# Substitutions in a minibinder against a bacterial antibiotic biosynthesis monooxygenase

The target was a bacterial antibiotic biosynthesis monooxygenase.

Target sequence: MYGLIAKLTAVPNKREELIKILEEGTKNMPGCRSYILAKDAADENVVWVTEIWDRAESHDASLSLATVKDSVARAKPLIAGFEKVAVTNPVGGVGFPSAS

Starting minibinder sequence: SVRRRAERIYARLEEELERVLEEAGEDEELFERLAKEAIDRELAKLDELLARNGIRYLSQEYMNYVIPLMAVLAKAKQRFERRIRRAMGLDPQ

Folding the sequences together gives this model.
């Protein structure tokens, strides 16, 4: 499996709108096993995104989906910072998504 | 260089948004429409520049170039909002 951990910093007062846009745009992405958005506990502008994909190619293909393109376009003006913190190979744990 | 060309795109957007602010006056619908047209043009130029130079869409490097462009737009939006608040008597002198 292919995992991504990203830190997004929203422009001031736009974190909730950014989360809403990302939630709407990521509902039906083939090969996406988990897509979790979390508010940072200390920094009011920071959102964490934790993704698990069956493989990297599925993630790359998702960027061509109309709903993802629309959400990315709406999200870009609300993003003041972006950091891809880690690329991982998820292997297990409680709540770990299965292939089927 | 990619950096130098990107900086020219940022400067061009700043110039365009200055004209949008002048043309829109206090008309919010007109401001939003013209600002959208300006950002769409300049983002398309930036996307082409980055793609031509092997920078993957939505990679760390891609976002490092795109975020400054969005900051130019955000600055113009803040200036327009301040103008509207002053016109309505909502912003302290």
């Amino acid at each position: 499996m292919y995992g991504l951990i990203a830190k997004l910093t929203a422009v001031p007062n736009k974190r909730e709108e950014l989360i809403k846009i990302l939630e709407e745009g990521t509902k039906n992405m083939p090969g996406c096993r988990s897509y979790i958005l979390a508010k940072d506990a200390a920094d009011e502008n920071v959102v964490w995104v934790t993704e698990i994909w069956d493989r990297a190619e599925s993630h790359d293909a998702s960027l061509s989906l109309a709903t993802v393109k629309d959400s990315v376009a709406r999200a870009k003006p609300l993003i003041a910072g972006f950091e891809k913190v880690a690329v991982t190979n998820p292997v297990g744990g409680v709540g770990f998504p299965s292939a089927s | 260089s990619v950096r130098r060309r990107a900086e020219r795109i940022y400067a061009r957007l700043e110039e365009e948004l200055e004209r949008v602010l002048e043309e829109a006056g206090e008309d919010e619908e007109l401001f939003e429409r013209l600002a959208k047209e300006a950002i769409d043009r300049e983002l398309a130029k930036l996307d082409e520049l980055l793609a031509r130079n092997g920078i993957r869409y939505l990679s760390q490097e891609y976002m490092n170039y795109v975020i400054p462009l969005m900051a130019v737009l955000a600055k113009a939006k803040q200036r327009f909002e301040r103008r509207i608040r002053r016109a309505m008597g909502l912003d302290p002198q």

All structures and effects on binding were computed, not measured.

## The binder's loop and the helices on either side

Model output for Tyr57Gly on the binder indicated greatly impaired binding relative to the starting design. Tyr57, in the loop between helices 2 and 3, had only grazed the target's Leu63, Val72 and Lys76, yet with glycine the binder could not be placed reliably. Glycine removes the ring and frees the backbone, so the tyrosine may have helped hold the loop in shape.

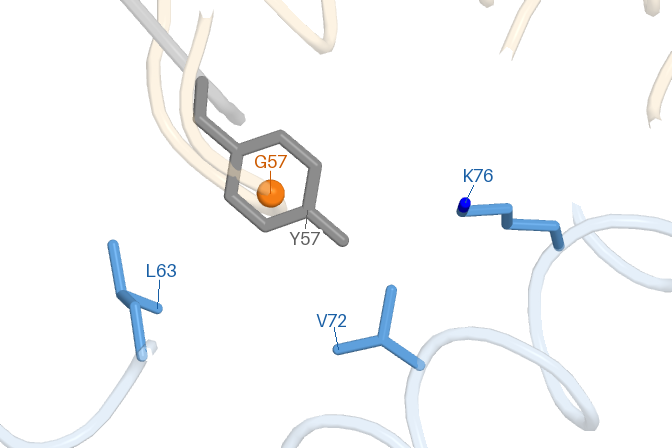
Tyr57Gly, with the old side chain in gray, the new residue in orange and the target's Leu63, Val72 and Lys76 in blue. Only one of the repeated predictions is pictured each time, with dashes for its possible hydrogen bonds; only those that persist from model to model count as bonds in the text.

Scoring of Leu43Lys placed its predicted binding far below that of the starting design. Leu43, on binder helix 2, had made slight contact with the target's Lys76, and the variant had no dependable binding position. Bringing another positive charge close to that lysine probably caused repulsion.

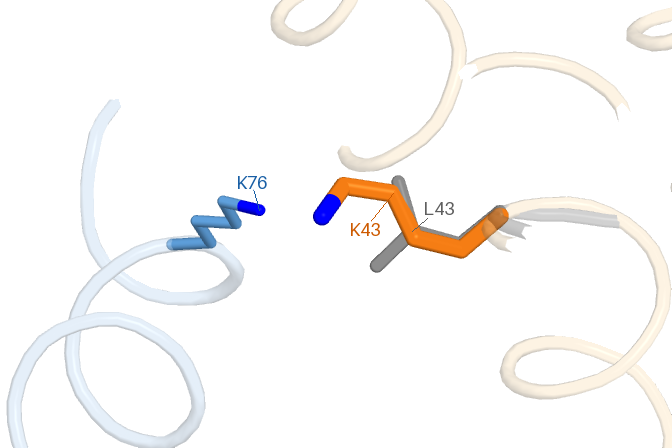
Leu43Lys laid onto the earlier design's pose, with the target's Lys76.

When Tyr62Phe was assessed, the binder was predicted to underperform the starting design by a wide margin. Tyr62, on helix 3, had both rested against the target's Lys76 and hydrogen-bonded to it. Phenylalanine lacks only the hydroxyl, yet the complex became uncertain, which suggested that the hydrogen bond was important.

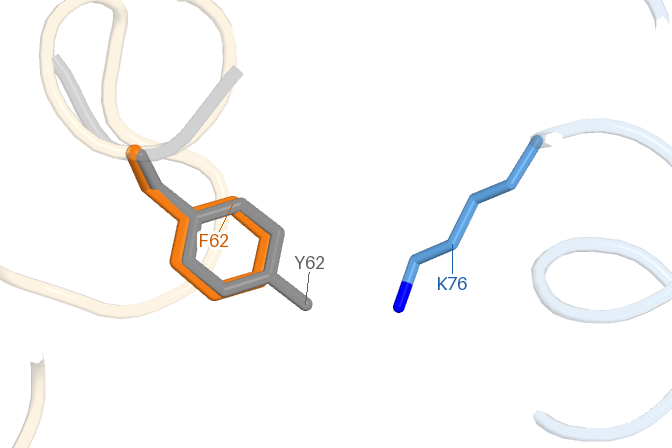
Tyr62Phe superimposed on the earlier pose, beside the target's Lys76.

With Gln60Glu on the binder, computed binding was sharply down. Gln60, on helix 3, had hydrogen-bonded to the backbone of the target's strand residues Phe82 and Lys84. Glutamate kept the packing against Phe82 but lost the hydrogen bonds. Its shape is nearly the same, but a carboxylate cannot donate a hydrogen bond as an amide can, which likely spoiled the match to the strand.

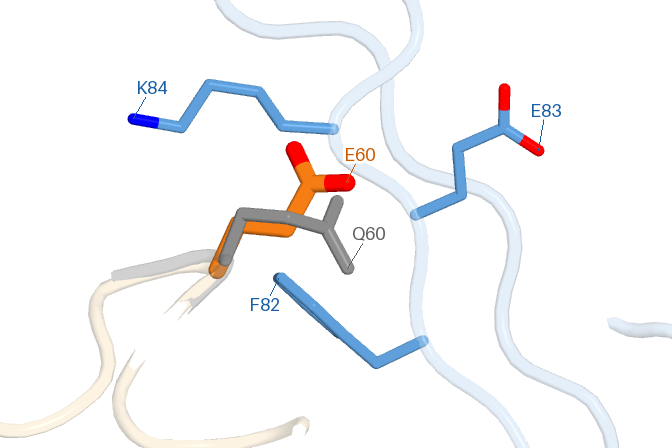
Gln60Glu with the target's Phe82, Glu83 and Lys84.

The change Asp47Trp made the binder's predicted hold on the target much looser. Asp47, on helix 2, had been in marginal contact with the target's Lys76, and the variant gave no trustworthy complex. Losing a negative charge near the lysine could have been responsible, as could the bulk of the indole ring.

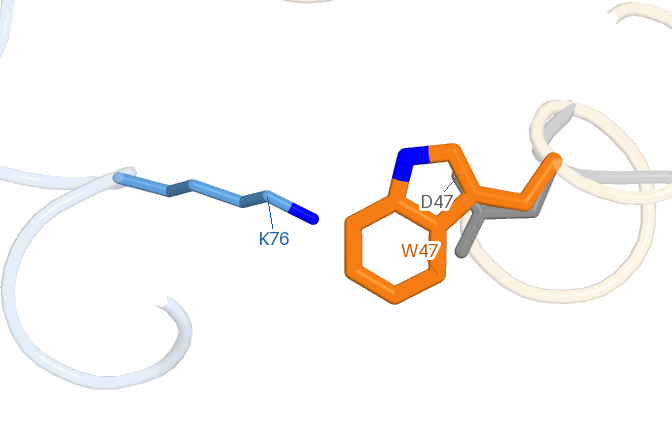
Asp47Trp laid onto the earlier pose, with the target's Lys76.

For Ser59Tyr, the model reported severely impaired binding. Ser59, in the binder's loop, had only brushed the target's Phe82. An aromatic ring can in principle stack with phenylalanine, but no reliable arrangement emerged. The loop may have had little room for a large side chain in its original position on the target.

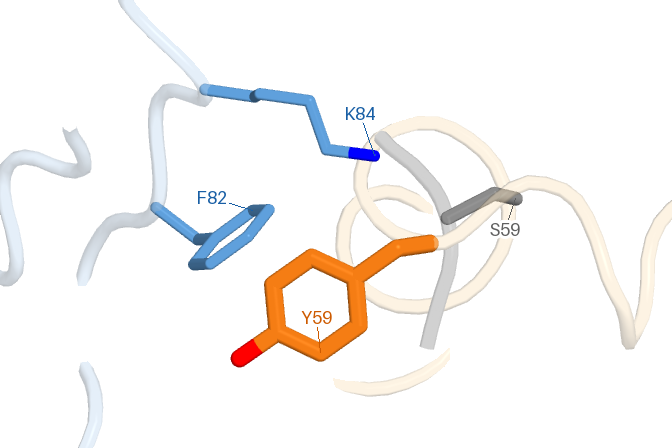
Ser59Tyr overlaid on the earlier pose, with the target's Phe82 and Lys84.

Asn64Phe ranked far below the starting design in predicted binding. Asn64, on binder helix 3, had also made glancing contact with the target's Phe82. Exchanging its small polar amide for a large hydrophobic ring left the binder's placement unresolved, a larger effect than the old contact could explain.

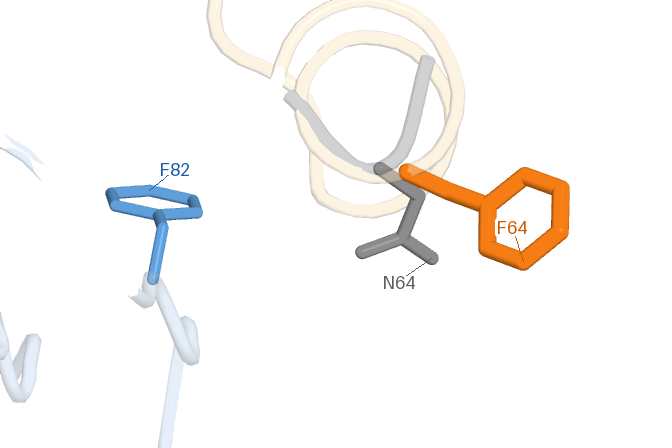
Asn64Phe laid onto the earlier pose, next to the target's Phe82.

On assessment, the Tyr62Gln variant was expected to bind far less well than the starting design. No dependable contacts replaced those between the binder's tyrosine and the target's Lys76. Glutamine can hydrogen-bond but has no ring, the reverse of phenylalanine. Together the two variants suggested that this position needed both the aromatic surface and the hydroxyl at its tip.

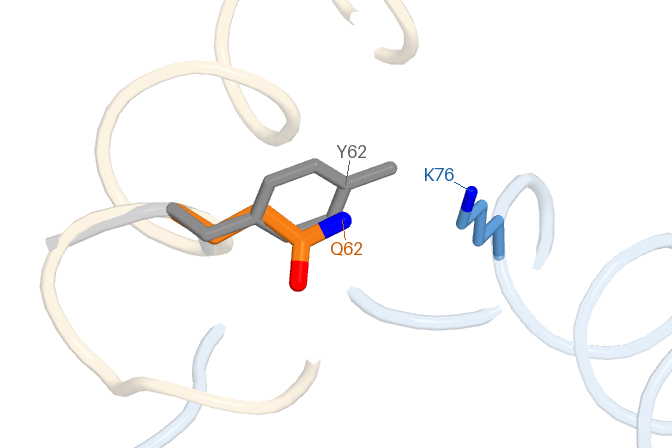
Tyr62Gln superimposed on the earlier pose, with the target's Lys76.

Leu58Val on the binder brought modelled binding steeply down. Leu58 had reached from the loop to the target's helical residues Leu63 and Val72, whereas the valine variant could not be positioned with confidence. Valine is also hydrophobic, but it is shorter and branches closer to the backbone, so it may have fitted this patch poorly.

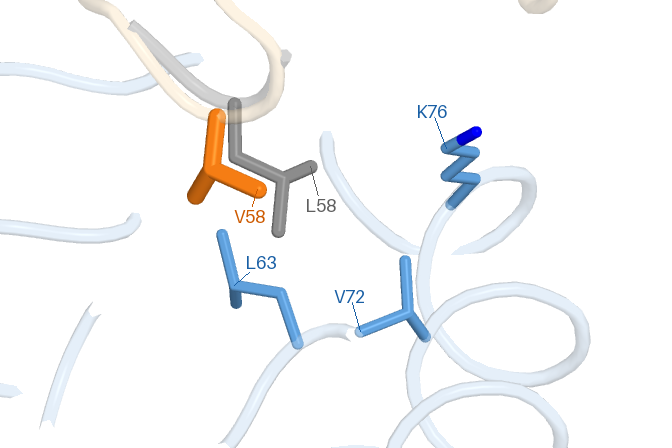
Leu58Val laid onto the earlier pose, with the target's Leu63, Val72 and Lys76.

The predicted effect of Asn64Glu was a looser hold on the target. The asparagine's faint contact with the target's Phe82 was lost, and glutamate found no lasting partner. Since phenylalanine had also fared poorly here, the compact, neutral asparagine may have suited this spot better than a larger side chain.

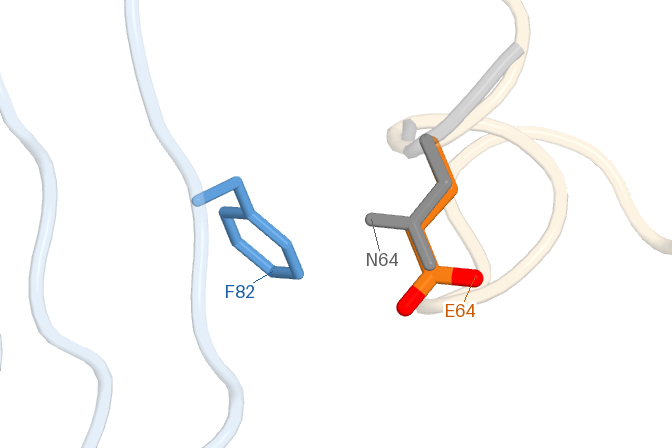
Asn64Glu with the target's Phe82.

Model output for Gln60Ser pointed to heavily impaired binding. Where glutamine had tied the binder to the backbone of the target's Phe82 and Lys84, serine gave no reliable complex. Its hydroxyl can form hydrogen bonds, but the side chain was probably too short to reach the strand.

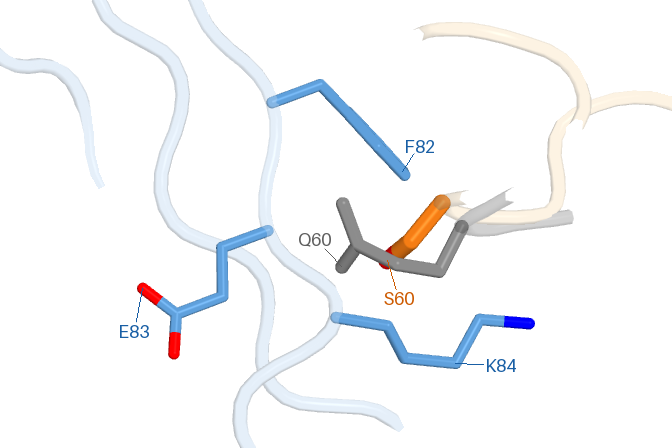
Gln60Ser with the target's Phe82, Glu83 and Lys84.

Scoring put Gln60Met far below the starting design in expected binding. Methionine has roughly the reach of glutamine but no amide for the backbone of the target's Phe82 and Lys84, and the binder's position became uncertain. Taken with glutamate and serine, this implied that binder position 60 needed length and amide chemistry together.

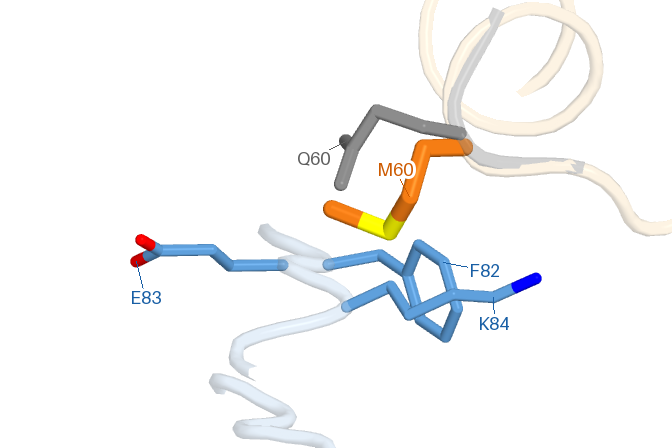
Gln60Met overlaid on the earlier pose, with the target's Phe82, Glu83 and Lys84.

Leu58Tyr was assessed, and the binder was predicted to greatly underperform the starting design, which remained the best design so far. Leucine's fit against the target's Leu63 and Val72 gave way to an ill-defined complex. With both a smaller and a larger replacement disfavored, this patch appeared sensitive to side-chain shape.

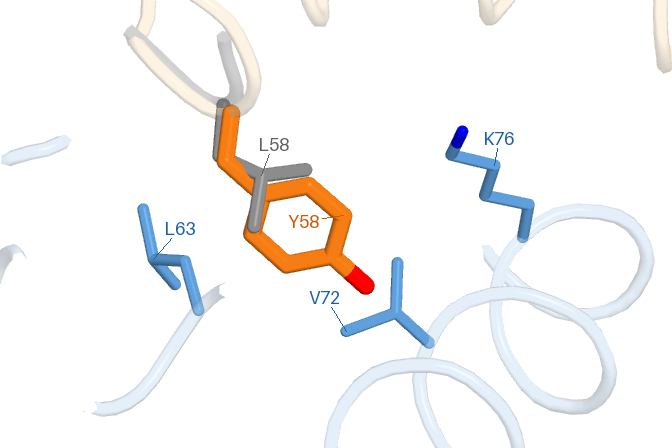
Leu58Tyr laid onto the earlier pose, with the target's Leu63, Val72 and Lys76.

## Farther along binder helix 3

With Ala74Arg on the binder, predicted binding was up against the starting design. Alanine had made no persistent contact, while arginine reached Val11 in a target loop and lay against it. No salt bridge appeared, so the gain plausibly came from the long side chain's methylene groups meeting a nonpolar surface. Ala74Arg was carried forward.

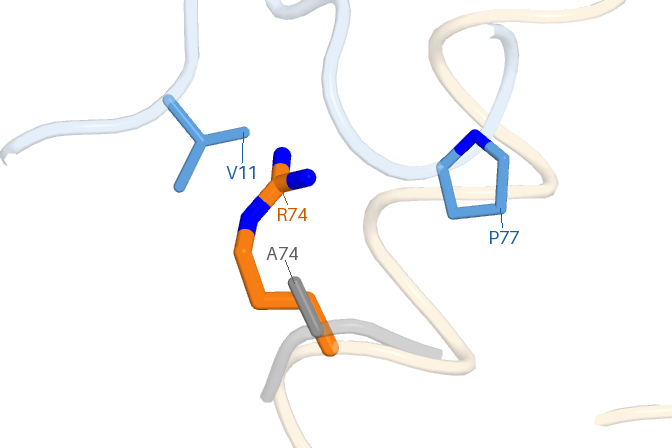
Ala74Arg with the target's Val11 and Pro77.

Adding Met70Phe tightened the modelled hold on the target relative to the best design so far. Methionine had lain against the target's helical residues Lys76 and Pro77, and phenylalanine kept the same partners. The contacts alone therefore did not explain the gain, though a rigid, flat ring may have covered the proline and the lysine's hydrocarbon stem better. Met70Phe was kept, making Met70Phe+Ala74Arg the best design so far.

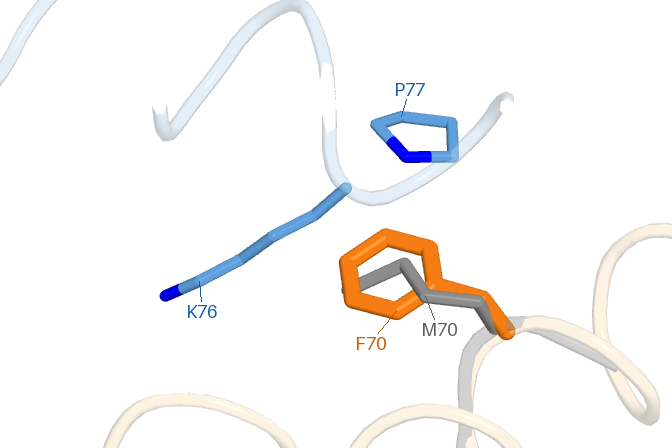
Met70Phe with the target's Lys76 and Pro77.

## Binder helix 2 and the adjoining loop

The model's output for Ser59Lys showed impaired binding compared with Met70Phe+Ala74Arg. Serine had skimmed the target's Phe82, but with lysine the binder sat differently. Lys59 hydrogen-bonded to the backbone of the target's Lys27 and touched its Asn28, Pro30, Leu65 and Thr67. As with tyrosine, a large residue here may have disturbed the original arrangement, and the new contacts apparently did not compensate.

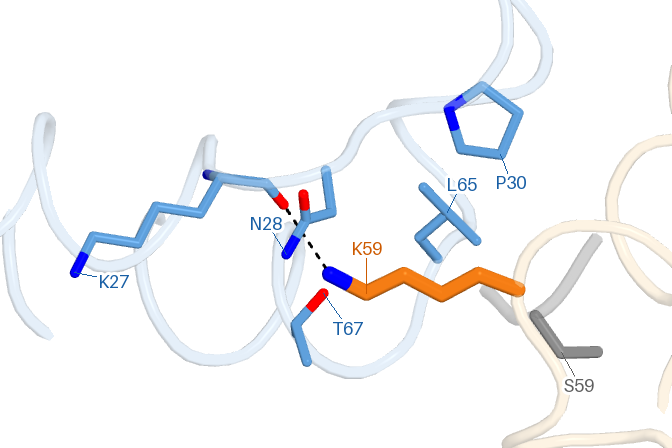
Ser59Lys, with the old binder laid onto the new pose and the target's Lys27, Asn28, Pro30, Leu65 and Thr67.

Asp47Thr was placed far below the best design so far in computed binding. Asp47 had no persistent target contact in that design, and threonine made none either, yet the binder adopted a different pose. Direct contacts did not account for this. Like tryptophan, threonine removed a negative charge from helix 2, which may have helped orient the binder.

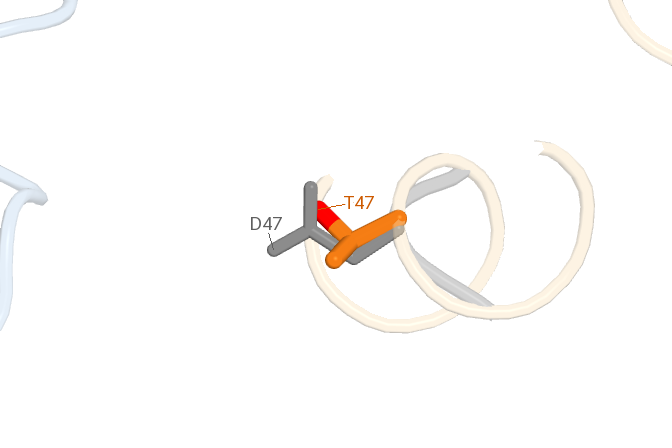
Asp47Thr, with the old binder laid onto the new pose and no target residue close enough to be drawn.

Assessed with Leu43Asp added, the binder was predicted to outperform the best design so far. Leucine's slight contact with the target's Lys76 became a salt bridge, and the binder's Asp47 gained a salt bridge to the same lysine. Lysine at position 43 had been strongly disfavored, so the two substitutions together supported charge complementarity as the explanation. Leu43Asp was carried forward.

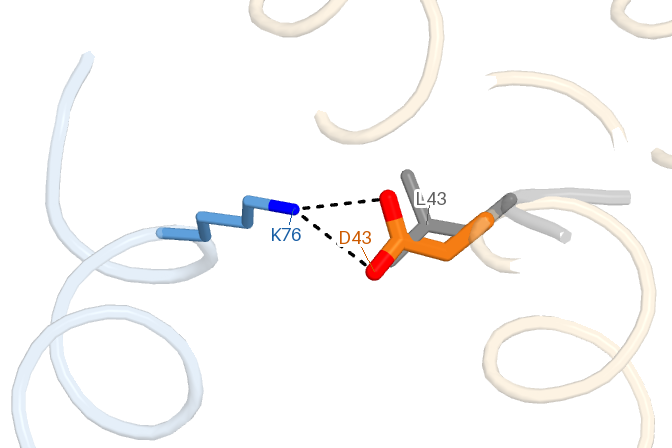
Leu43Asp with the target's Lys76.

Leu58Lys on the binder sent predicted binding down against the best design so far. In that design Leu58 had rested against the target's Val72, while lysine touched both Val72 and Leu63. The wider contact did not help, possibly because holding a charged group near a hydrophobic patch costs it favorable interactions with water. Leucine was retained.

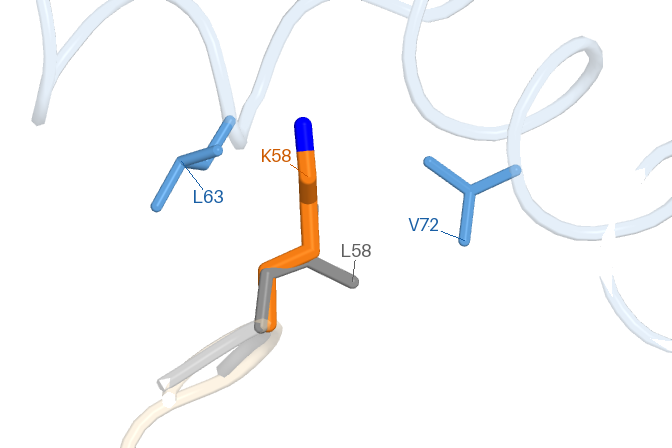
Leu58Lys with the target's Leu63 and Val72.

## The interface as a whole

The best design overall was Leu43Asp+Met70Phe+Ala74Arg. It was predicted to bind far better than the starting design, and its interface was modelled with confidence.

Final sequence: SVRRRAERIYARLEEELERVLEEAGEDEELFERLAKEAIDREDAKLDELLARNGIRYLSQEYMNYVIPLFAVLRKAKQRFERRIRRAMGLDPQ

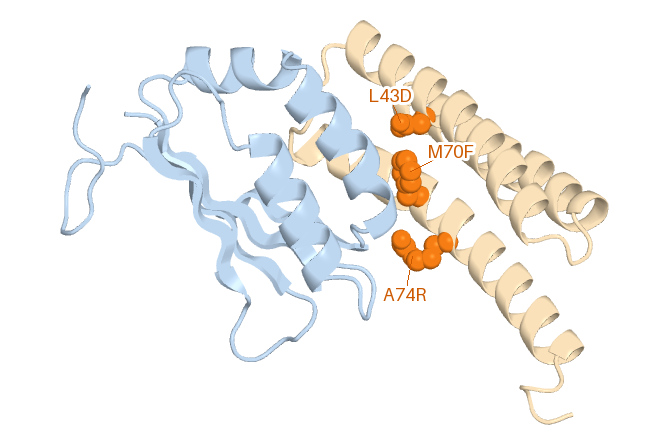
The whole final complex, with the target in pale blue, the binder in pale orange and the side chains of Leu43Asp+Met70Phe+Ala74Arg as orange spheres.

The predictions favored a binder that surrounded the target's Lys76 with both charged and nonpolar partners. The binder's Asp43 and Asp47 formed salt bridges to it, Tyr62 supplied a ring and a hydrogen bond, and Val66 and Phe70 lay against it. Phenylalanine was preferred to methionine at position 70, where it also met the target's Pro77, and a long arginine at position 74 extended the interface to the target's Val11.

Along the target's strand, the predictions favored glutamine at binder position 60, with an amide that reached the backbone of Phe82 and Lys84. The binder's hydrophobic Met63 and Ile67 together covered the target from Ile79 to Phe82. In the binder's loop, Tyr57 met the target's Leu63, Leu58 met its Val72, and Arg56 formed a salt bridge with its Asp60. Binder residues Arg56, Met63, Val66 and Ile67 were never substituted, so their roles rested on modelled contacts alone.

The predictions disfavored a positive charge at binder position 43, loss of the acid at 47, glycine at 57, and larger side chains at 59 and 64. They also went against every replacement tried for Leu58, Gln60 and Tyr62, including those as conservative as Leu58Val, Gln60Glu and Tyr62Phe.